Substitutions in a minibinder against a GatB/YqeY domain

The target was a GatB/YqeY domain-containing protein from Actinomycetes.

Target sequence: MPVRQALRDDLKKALKERDKTATATIRSALAAIANAEAVPVPDDSQALPLGTVGLSSDVERRALDPEDVREILRAEAAERRTALAEYQRAGQQAMAERMRAELQVLARYVEPEEGRPS

Starting binder sequence: PSIDEYVAMLLKAVYYKDKERAVNIIWSQSIEDLKELKERFEAMGMHGVAGVIEEAIKVKKMEEADN

Here is the predicted structure of the unmutated complex.
């Protein structure tokens, strides 16, 4: 859908601009989406983060709607918010700055966190 | 490292659930090597990993078309 294509287009721009943080972040986001798309519906068996058991070829794709893609990207952002808090607590300023920059990149593609009352 | 060594490295990263390392291994490869890696992982039934490899191939081909 549009978000996934926007990620690919923006990766190309990030590479031309030599923006290493945006490049790494967008590559990670695309990987998360591609992995979720290829995973059969799990039933509590062990699922690998980047692989699953299935038939050959890439035929068994889960159709991802735009909200599925946004949810995946929100999870990517949540991981980075957790890491940011840990780096700040540990006084690791360079890594905290990296996490903030990656979060800014991901924010381009996710709606603000107000889709739910809570 | 040879293609067999990259297969082993990627399998290890997947086994230990090291997403960052797996992504780094995949994106560091040439398109030619990625095509072989994809075939190897498809043959092992690891379709999630193969999907990530295919995404990397797709993006790298876009980069070549622009350059």
């Amino acid at each position: 859908m549009p978000v996934r294509q926007a990620l690919r287009d923006d990766l190309k721009k990030a590479l031309k601009e030599r923006d290493k943080t945006a490049t790494a972040t967008i590559r990670s986001a695309l990987a998360a989406i591609a992995n979720a798309e290829a995973v059969p519906v799990p039933d509590d068996s062990q699922a690998l983060p980047l692989g699953t058991v299935g038939l050959s070829s890439d035929v068994e794709r889960r159709a991802l709607d735009p909200e599925d893609v946004r949810e995946i990207l929100r999870a990517e952002a949540a991981e980075r918010r957790t890491a940011l808090a840990e780096y700040q607590r540990a006084g690791q300023q360079a890594m905290a700055e990296r996490m903030r920059a990656e979060l800014q990149v991901l924010a381009r593609y996710v709606e603000p966190e107000e889709g739910r009352p809570s | 490292p040879s293609i067999d060594e990259y297969v082993a490295m990627l399998l290890k990263a997947v086994y230990y659930k090291d997403k960052e390392r797996a992504v780094n291994i995949i994106w560091s490869q040439s398109i030619e090597d990625l095509k072989e890696l994809k075939e190897r992982f498809e043959a092992m039934g690891m379709h999630g990993v193969a999907g990530v490899i295919e995404e990397a191939i797709k993006v790298k081909k876009m980069e070549e078309a622009d350059n």

All structures and binding effects described here were predicted by computation, and none was measured.

With K58W, the binder was expected to bind less tightly than the template, meaning the best design so far, here the starting one. Lys58, in the binder's fourth helix, lay near the like charge of target Arg8. Tryptophan removed that charge, but the variant could not be placed reliably on the target. A bulky ring may have cost more than any relief from repulsion gained.

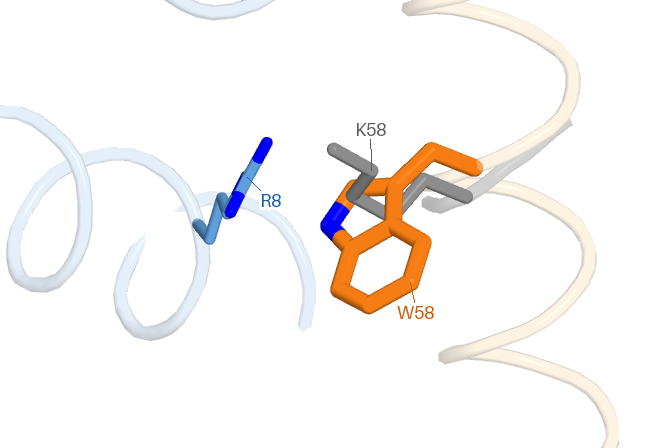
K58W beside target Arg8, with the old side chain in gray, the new one in orange and the target in blue. These views use one predicted model apiece and draw its polar contacts as dashes; the text counts only contacts that most of the models share.

According to the prediction, the variant with K17M, W27Y, E42R and E55D bound about as well as the template, which was kept. In the fourth helix, the shorter Asp55 preserved the salt bridges of Glu55 to target Arg4 and Arg8 and its packing on Ala34, but lost Leu30. In the second helix, Tyr27 held target Arg27 but lost Leu11. Binder Met17 made no steady contact, and Arg42 only grazed the target. The binder shifted, bringing its Glu20 near the like charge of target Glu102. The preserved salt bridges may explain the tolerance.

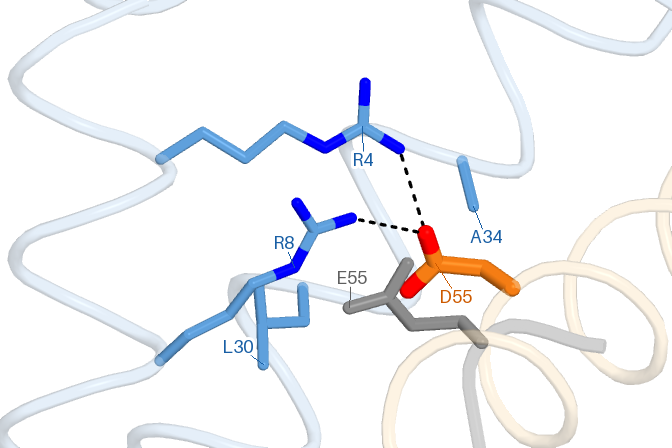
E55D with target Arg4, Arg8, Leu30 and Ala34.

Relative to the template, G51A seemed in the model to favor complex formation. Gly51, in the fourth helix, had hardly reached target Ala34, whereas alanine packed against it. The added methyl group probably filled a small gap, and alanine also suits a helix better than glycine does. The binder moved, and its Glu63 lost its packing on target Leu15. This variant became the template.

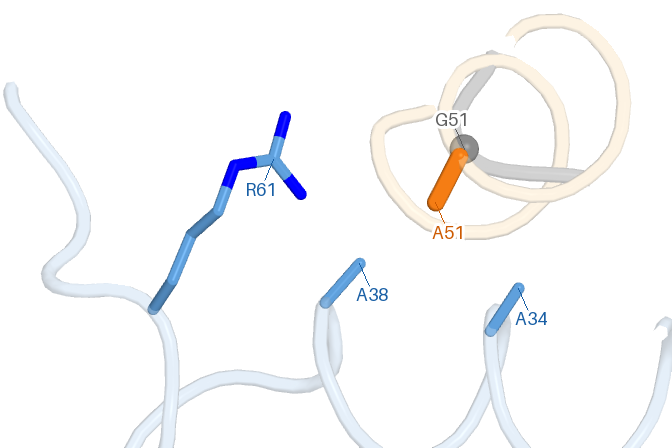
G51A with target Ala34, Ala38 and Arg61.

With K19R, E20P and M62L, the binder was expected to bind less tightly. Arg19, in the second helix, maintained the lysine's salt bridges to target Glu76 and Glu79. Next to it, Pro20 gave up a marginal contact with target Arg98. In the fourth helix, Leu62 lost the packing of Met62 on target Arg8, and the binder shifted. That loss or the proline's effect on the backbone could have been responsible.

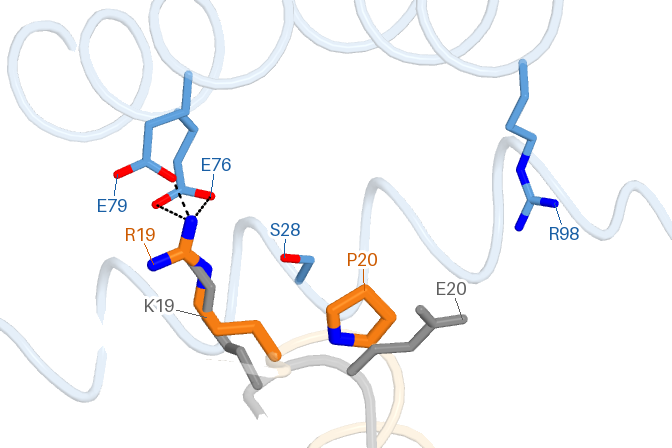
K19R and E20P with target Ser28, Glu76, Glu79 and Arg98.

The V52I variant was predicted to bind about as well as the template and was not adopted. Valine and isoleucine both packed from the fourth helix onto target Ala31 and Asn35. The site apparently had room for one more carbon but offered it no new partner.

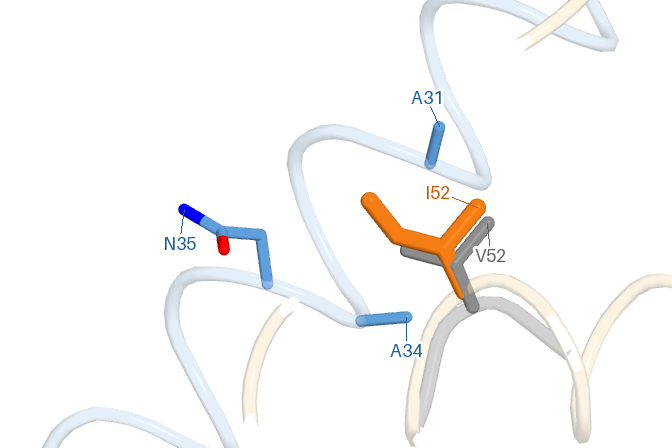
V52I with target Ala31, Ala34 and Asn35.

Relative to the template, W27V, H47F, K58T and D66E together seemed in the model to disfavor complex formation strongly. No dependable arrangement of the complex emerged. In the template, binder Trp27 covered target Leu11 and Arg27, His47 skimmed Ala38, Lys58 lay near Arg8, and Asp66 formed a salt bridge with Lys12. Losing the broad aromatic surface at 27 was a plausible cause, though it was not tested separately.

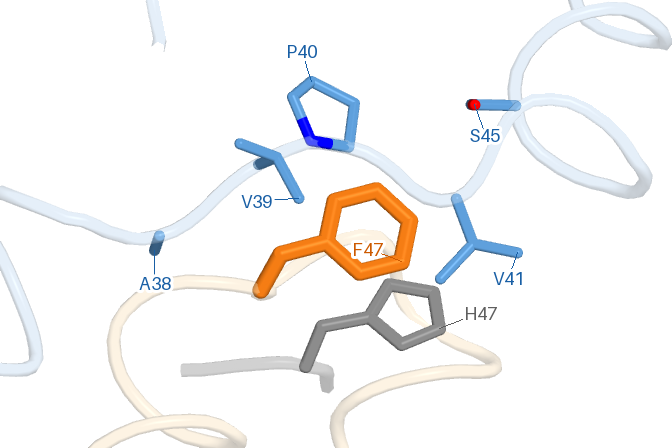
H47F with target Ala38, Val39, Pro40, Val41 and Ser45.

With W27Y alone, the binder was expected to bind about as tightly as the template, which stayed. The smaller ring still packed on target Arg27 but no longer reached Leu11, and the binder shifted. An aromatic face suits the long, flat-ended side chain of arginine, and that contact may have mattered more than the one with leucine.

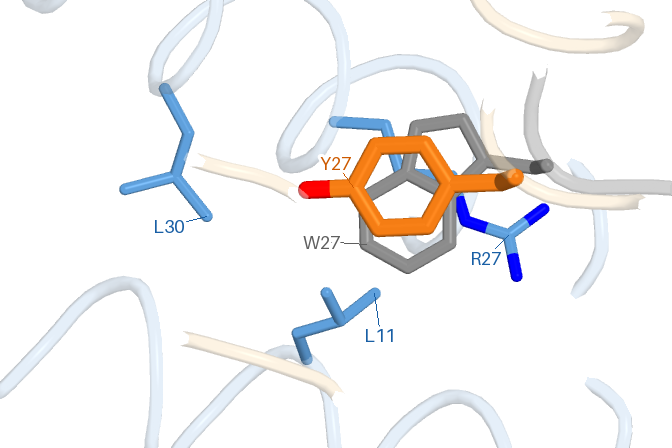
W27Y with target Leu11, Arg27 and Leu30.

According to the prediction, the variant with E20D, V23P, E42S and H47L bound far worse than the template. Its position on the target was uncertain. Of the binder residues replaced, only Val23 had packed firmly, against target Arg27, while Glu20, Glu42 and His47 had made little or no contact. Proline lacks the backbone hydrogen that a helix needs, so Pro23 may have distorted the second helix, although the other substitutions could have contributed.

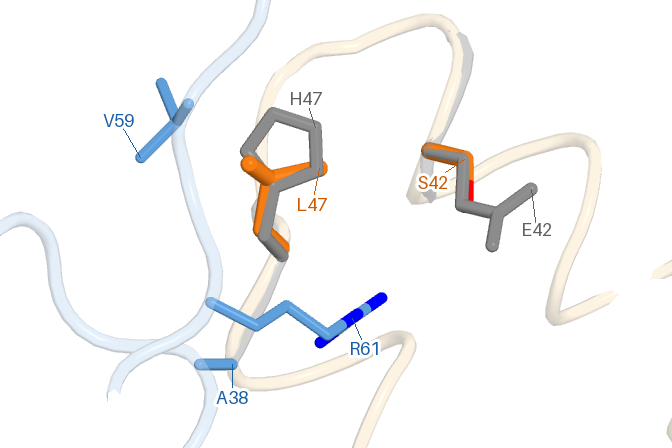
H47L and E42S laid onto the template's pose, with target Ala38, Val59 and Arg61.

Relative to the template, L10R, Y15E and W27Y seemed in the model to leave complex formation largely unaffected, and they were not carried forward. Positions 10 and 15, in the first helix, had no steady target contact before or after. Binder Tyr27 again kept target Arg27 and lost Leu11. As the binder shifted, its Tyr16 packed on target Arg80 and Met99, and its Glu20 on Ala24. These added contacts brought no evident net gain.

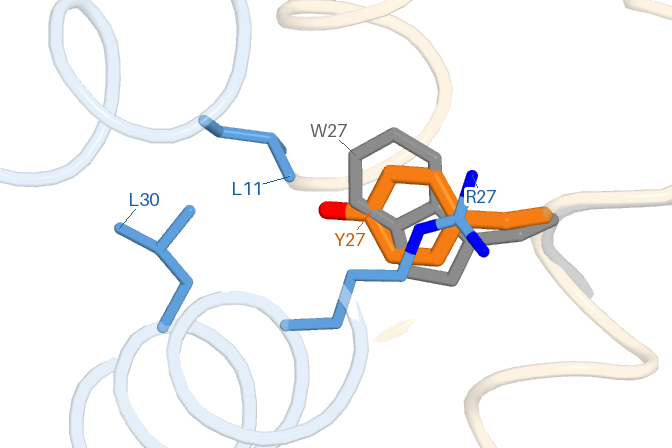
W27Y with Leu11, Arg27 and Leu30 of the target.

With A51V, the binder was expected to bind far less tightly. Binder Ala51 had rested against target Ala34, but with valine no reliable complex was obtained. The gap that accepted a methyl group was probably too narrow for a branched side chain, and valine is also less favorable in a helix.

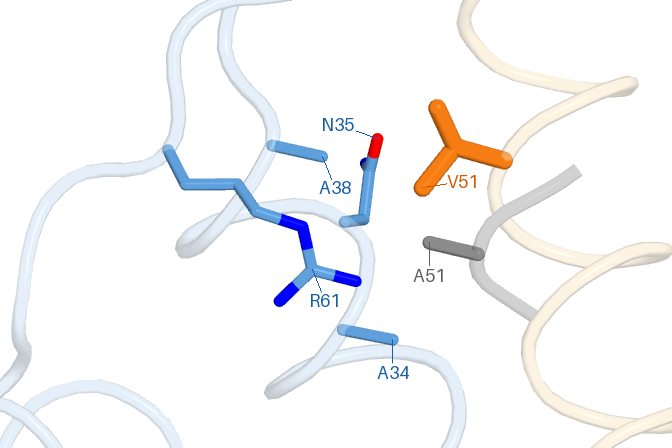
A51V with target Ala34, Asn35, Ala38 and Arg61.

The variant with E20M, A51V and D66H was predicted to bind far worse than the template, and it could not be positioned with confidence. Binder Glu20 had only brushed target Arg98, while histidine removed the acid that had paired with target Lys12. Since A51V alone had caused a similarly large loss, little could be learned about the other two substitutions.

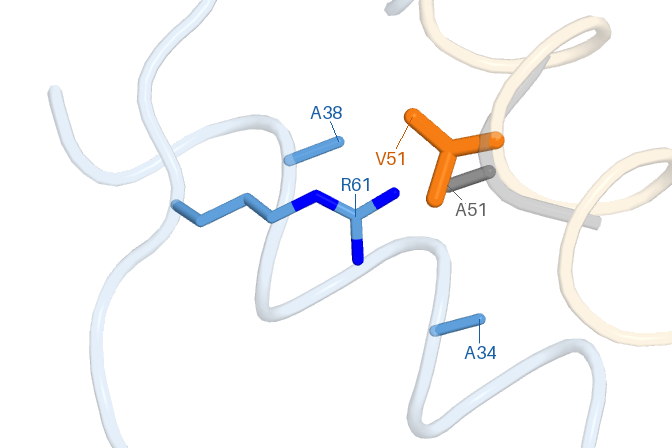
A51V with target Ala34, Ala38 and Arg61.

Relative to the template, A51I seemed in the model to disfavor complex formation strongly. The close fit of binder Ala51 against target Ala34 gave way to an uncertain placement. Like valine, isoleucine branches right beside the backbone, which supported the inference that this site had room for little more than a methyl group.

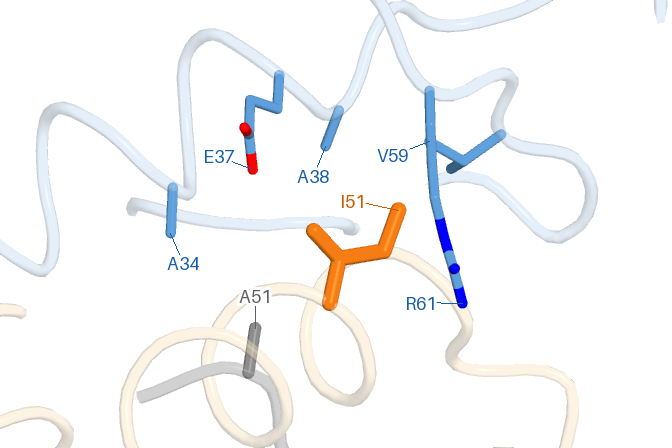
A51I with target Ala34, Glu37, Ala38, Val59 and Arg61.

With K19Y, V52Q and E55I, the binder was expected to bind far less tightly. No trustworthy pose was found. The substitutions removed the charge of binder Lys19, which had paired with target Glu76 and Glu79, and that of binder Glu55, which had paired with Arg4 and Arg8. They also put a polar group where Val52 had packed on target Ala31 and Asn35. Lost charge pairing was a likely cause, but the effects could not be separated.

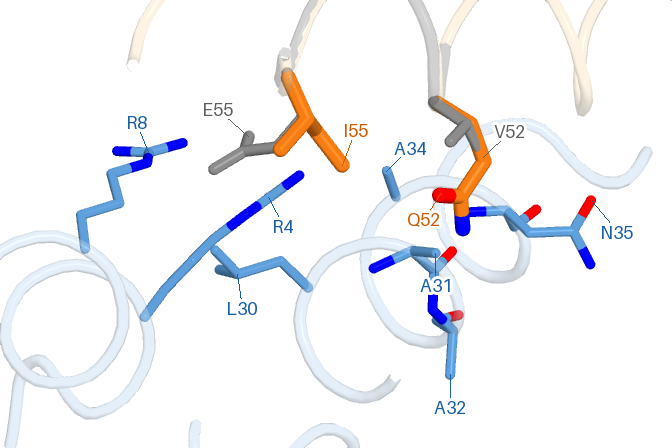
E55I and V52Q laid onto the template's pose, with target residues including Arg4, Arg8, Ala31 and Asn35.

According to the prediction, the variant with V23Q, K58E and D66M bound worse than the template. Binder Gln23 still packed on target Arg27 and added a hydrogen bond to its backbone. Glu58 removed the like charge near target Arg8 but formed no steady contact. Met66 packed on target Lys12 without the aspartate's salt bridge, and the binder shifted. The new hydrogen bond may not have made up for the lost ion pair.

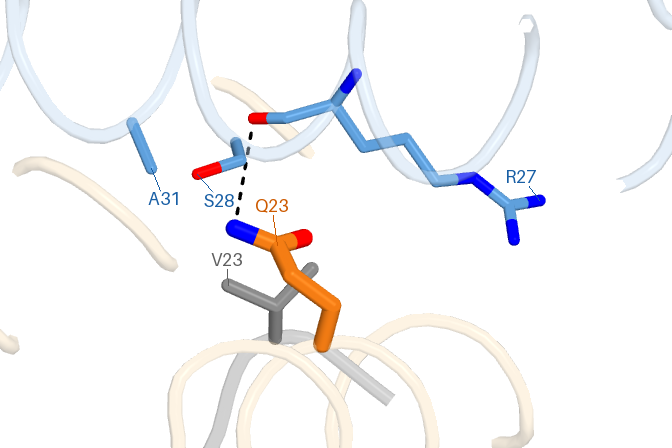
V23Q with target Arg27, Ser28 and Ala31.

Relative to the template, E20A, E42R, H47Y and D66N seemed in the model to disfavor complex formation. Binder Ala20 lost a faint contact with target Arg98, Arg42 in the third helix just reached Ser57, and Tyr47 skimmed Ala38 as histidine had. The clearest change came in the fourth helix, where the neutral Asn66 lost the salt bridge and most of the packing with target Lys12. This again suggested, without isolating it, a benefit from an acid there.

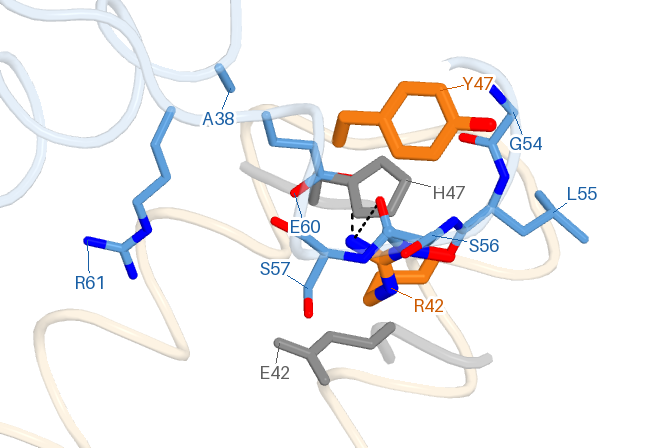
H47Y and E42R with target residues including Ala38, Ser57 and Arg61.

With W27D, H47N, E55W and M62D, the binder was expected to bind far less tightly, and the model settled on no credible pose. Aspartates replaced binder Trp27 and Met62, which had packed on target Leu11, Arg27 and Arg8. Tryptophan replaced the acid that had paired with target Arg4 and Arg8, while position 47 had been peripheral. Short acids near arginines apparently could not compensate for the combined loss of packing and existing salt bridges.

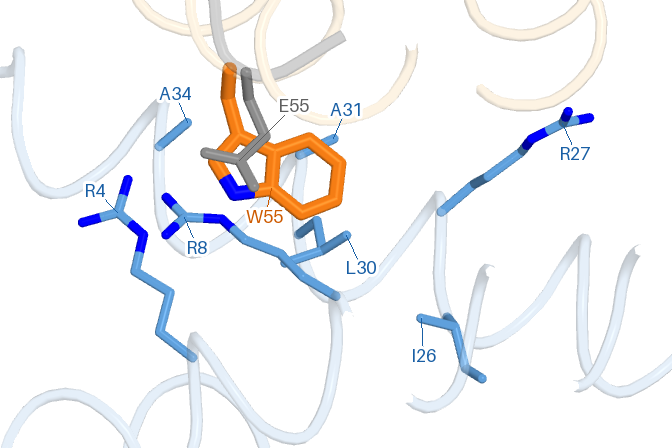
E55W laid onto the template's pose, with target residues including Arg4, Arg8, Leu30 and Ala34.

The variant with A8K, W27Y, Q29M and E63I was predicted to bind far better than the template and replaced it. Binder Lys8, in the first helix, and Met29, in a loop, made no steady target contact, like their predecessors. Tyr27 this time packed on both target Leu11 and Arg27. In the fourth helix, Glu63 had scarcely met target Leu15, whereas Ile63 packed on Lys12, whose long hydrocarbon stem suits a nonpolar neighbor. Because W27Y alone had been neutral, E63I was a plausible contributor, but indirect effects of the other substitutions remained possible.

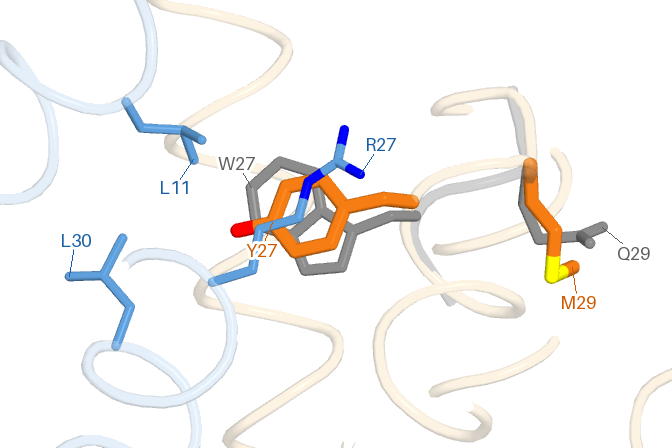
W27Y and Q29M with target Leu11, Arg27 and Leu30.

Relative to this new template, E5D, Y27W and V52I seemed in the model to favor complex formation, and they were kept. Binder position 5, in the first helix, remained without steady contact. The restored Trp27 packed on target Leu11 and Arg27, and Ile52 on Ala31 and Asn35, just as their predecessors had, while binder Val59 lost its packing on Leu11. The contacts did not explain the gain, and the exchanges at 27 and 52 had each been neutral alone in the earlier template.

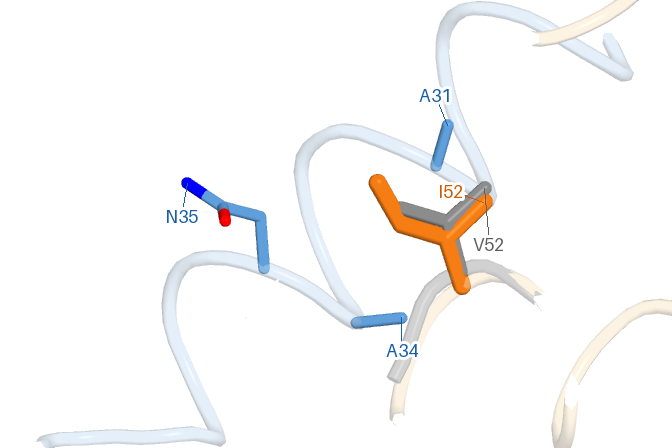
V52I with Ala31, Ala34 and Asn35 of the target.

This last variant was the best overall, with a confidently modelled interface and far better predicted binding than the starting design. It differed from the start by E5D, A8K, Q29M, G51A, V52I and E63I.

Final binder sequence: PSIDDYVKMLLKAVYYKDKERAVNIIWSMSIEDLKELKERFEAMGMHGVAAIIEEAIKVKKMIEADN

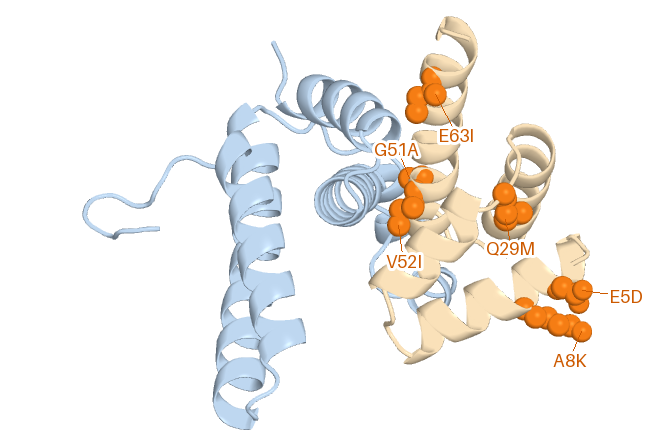
The final complex, with the target in pale blue, the binder in pale orange and the side chains that differ from the start as orange spheres.

The predictions favored a binder that met this target with its second and fourth helices. In the second, that meant a positive residue at 19 for target Glu76 and Glu79, valine at 23 against Arg27, and tryptophan or tyrosine at 27 over Leu11 and Arg27. In the fourth, it meant alanine at 51 against target Ala34, valine or isoleucine at 52 against Ala31 and Asn35, and an acid at 55 for Arg4 and Arg8. Further along, binder Val59 and Met62 packed on target Arg8, while Ile63 packed on Lys12 and Asp66 paired with its charge.

The clearest thing to avoid was a branched side chain at binder position 51. Lys58 was best left in place despite the nearby like charge, as no variant replacing it improved predicted binding. Prolines in the second helix, a nonaromatic residue at 27 and loss of charge at 19, 55 or 66 also accompanied poorer predictions, although these were tried only alongside other substitutions.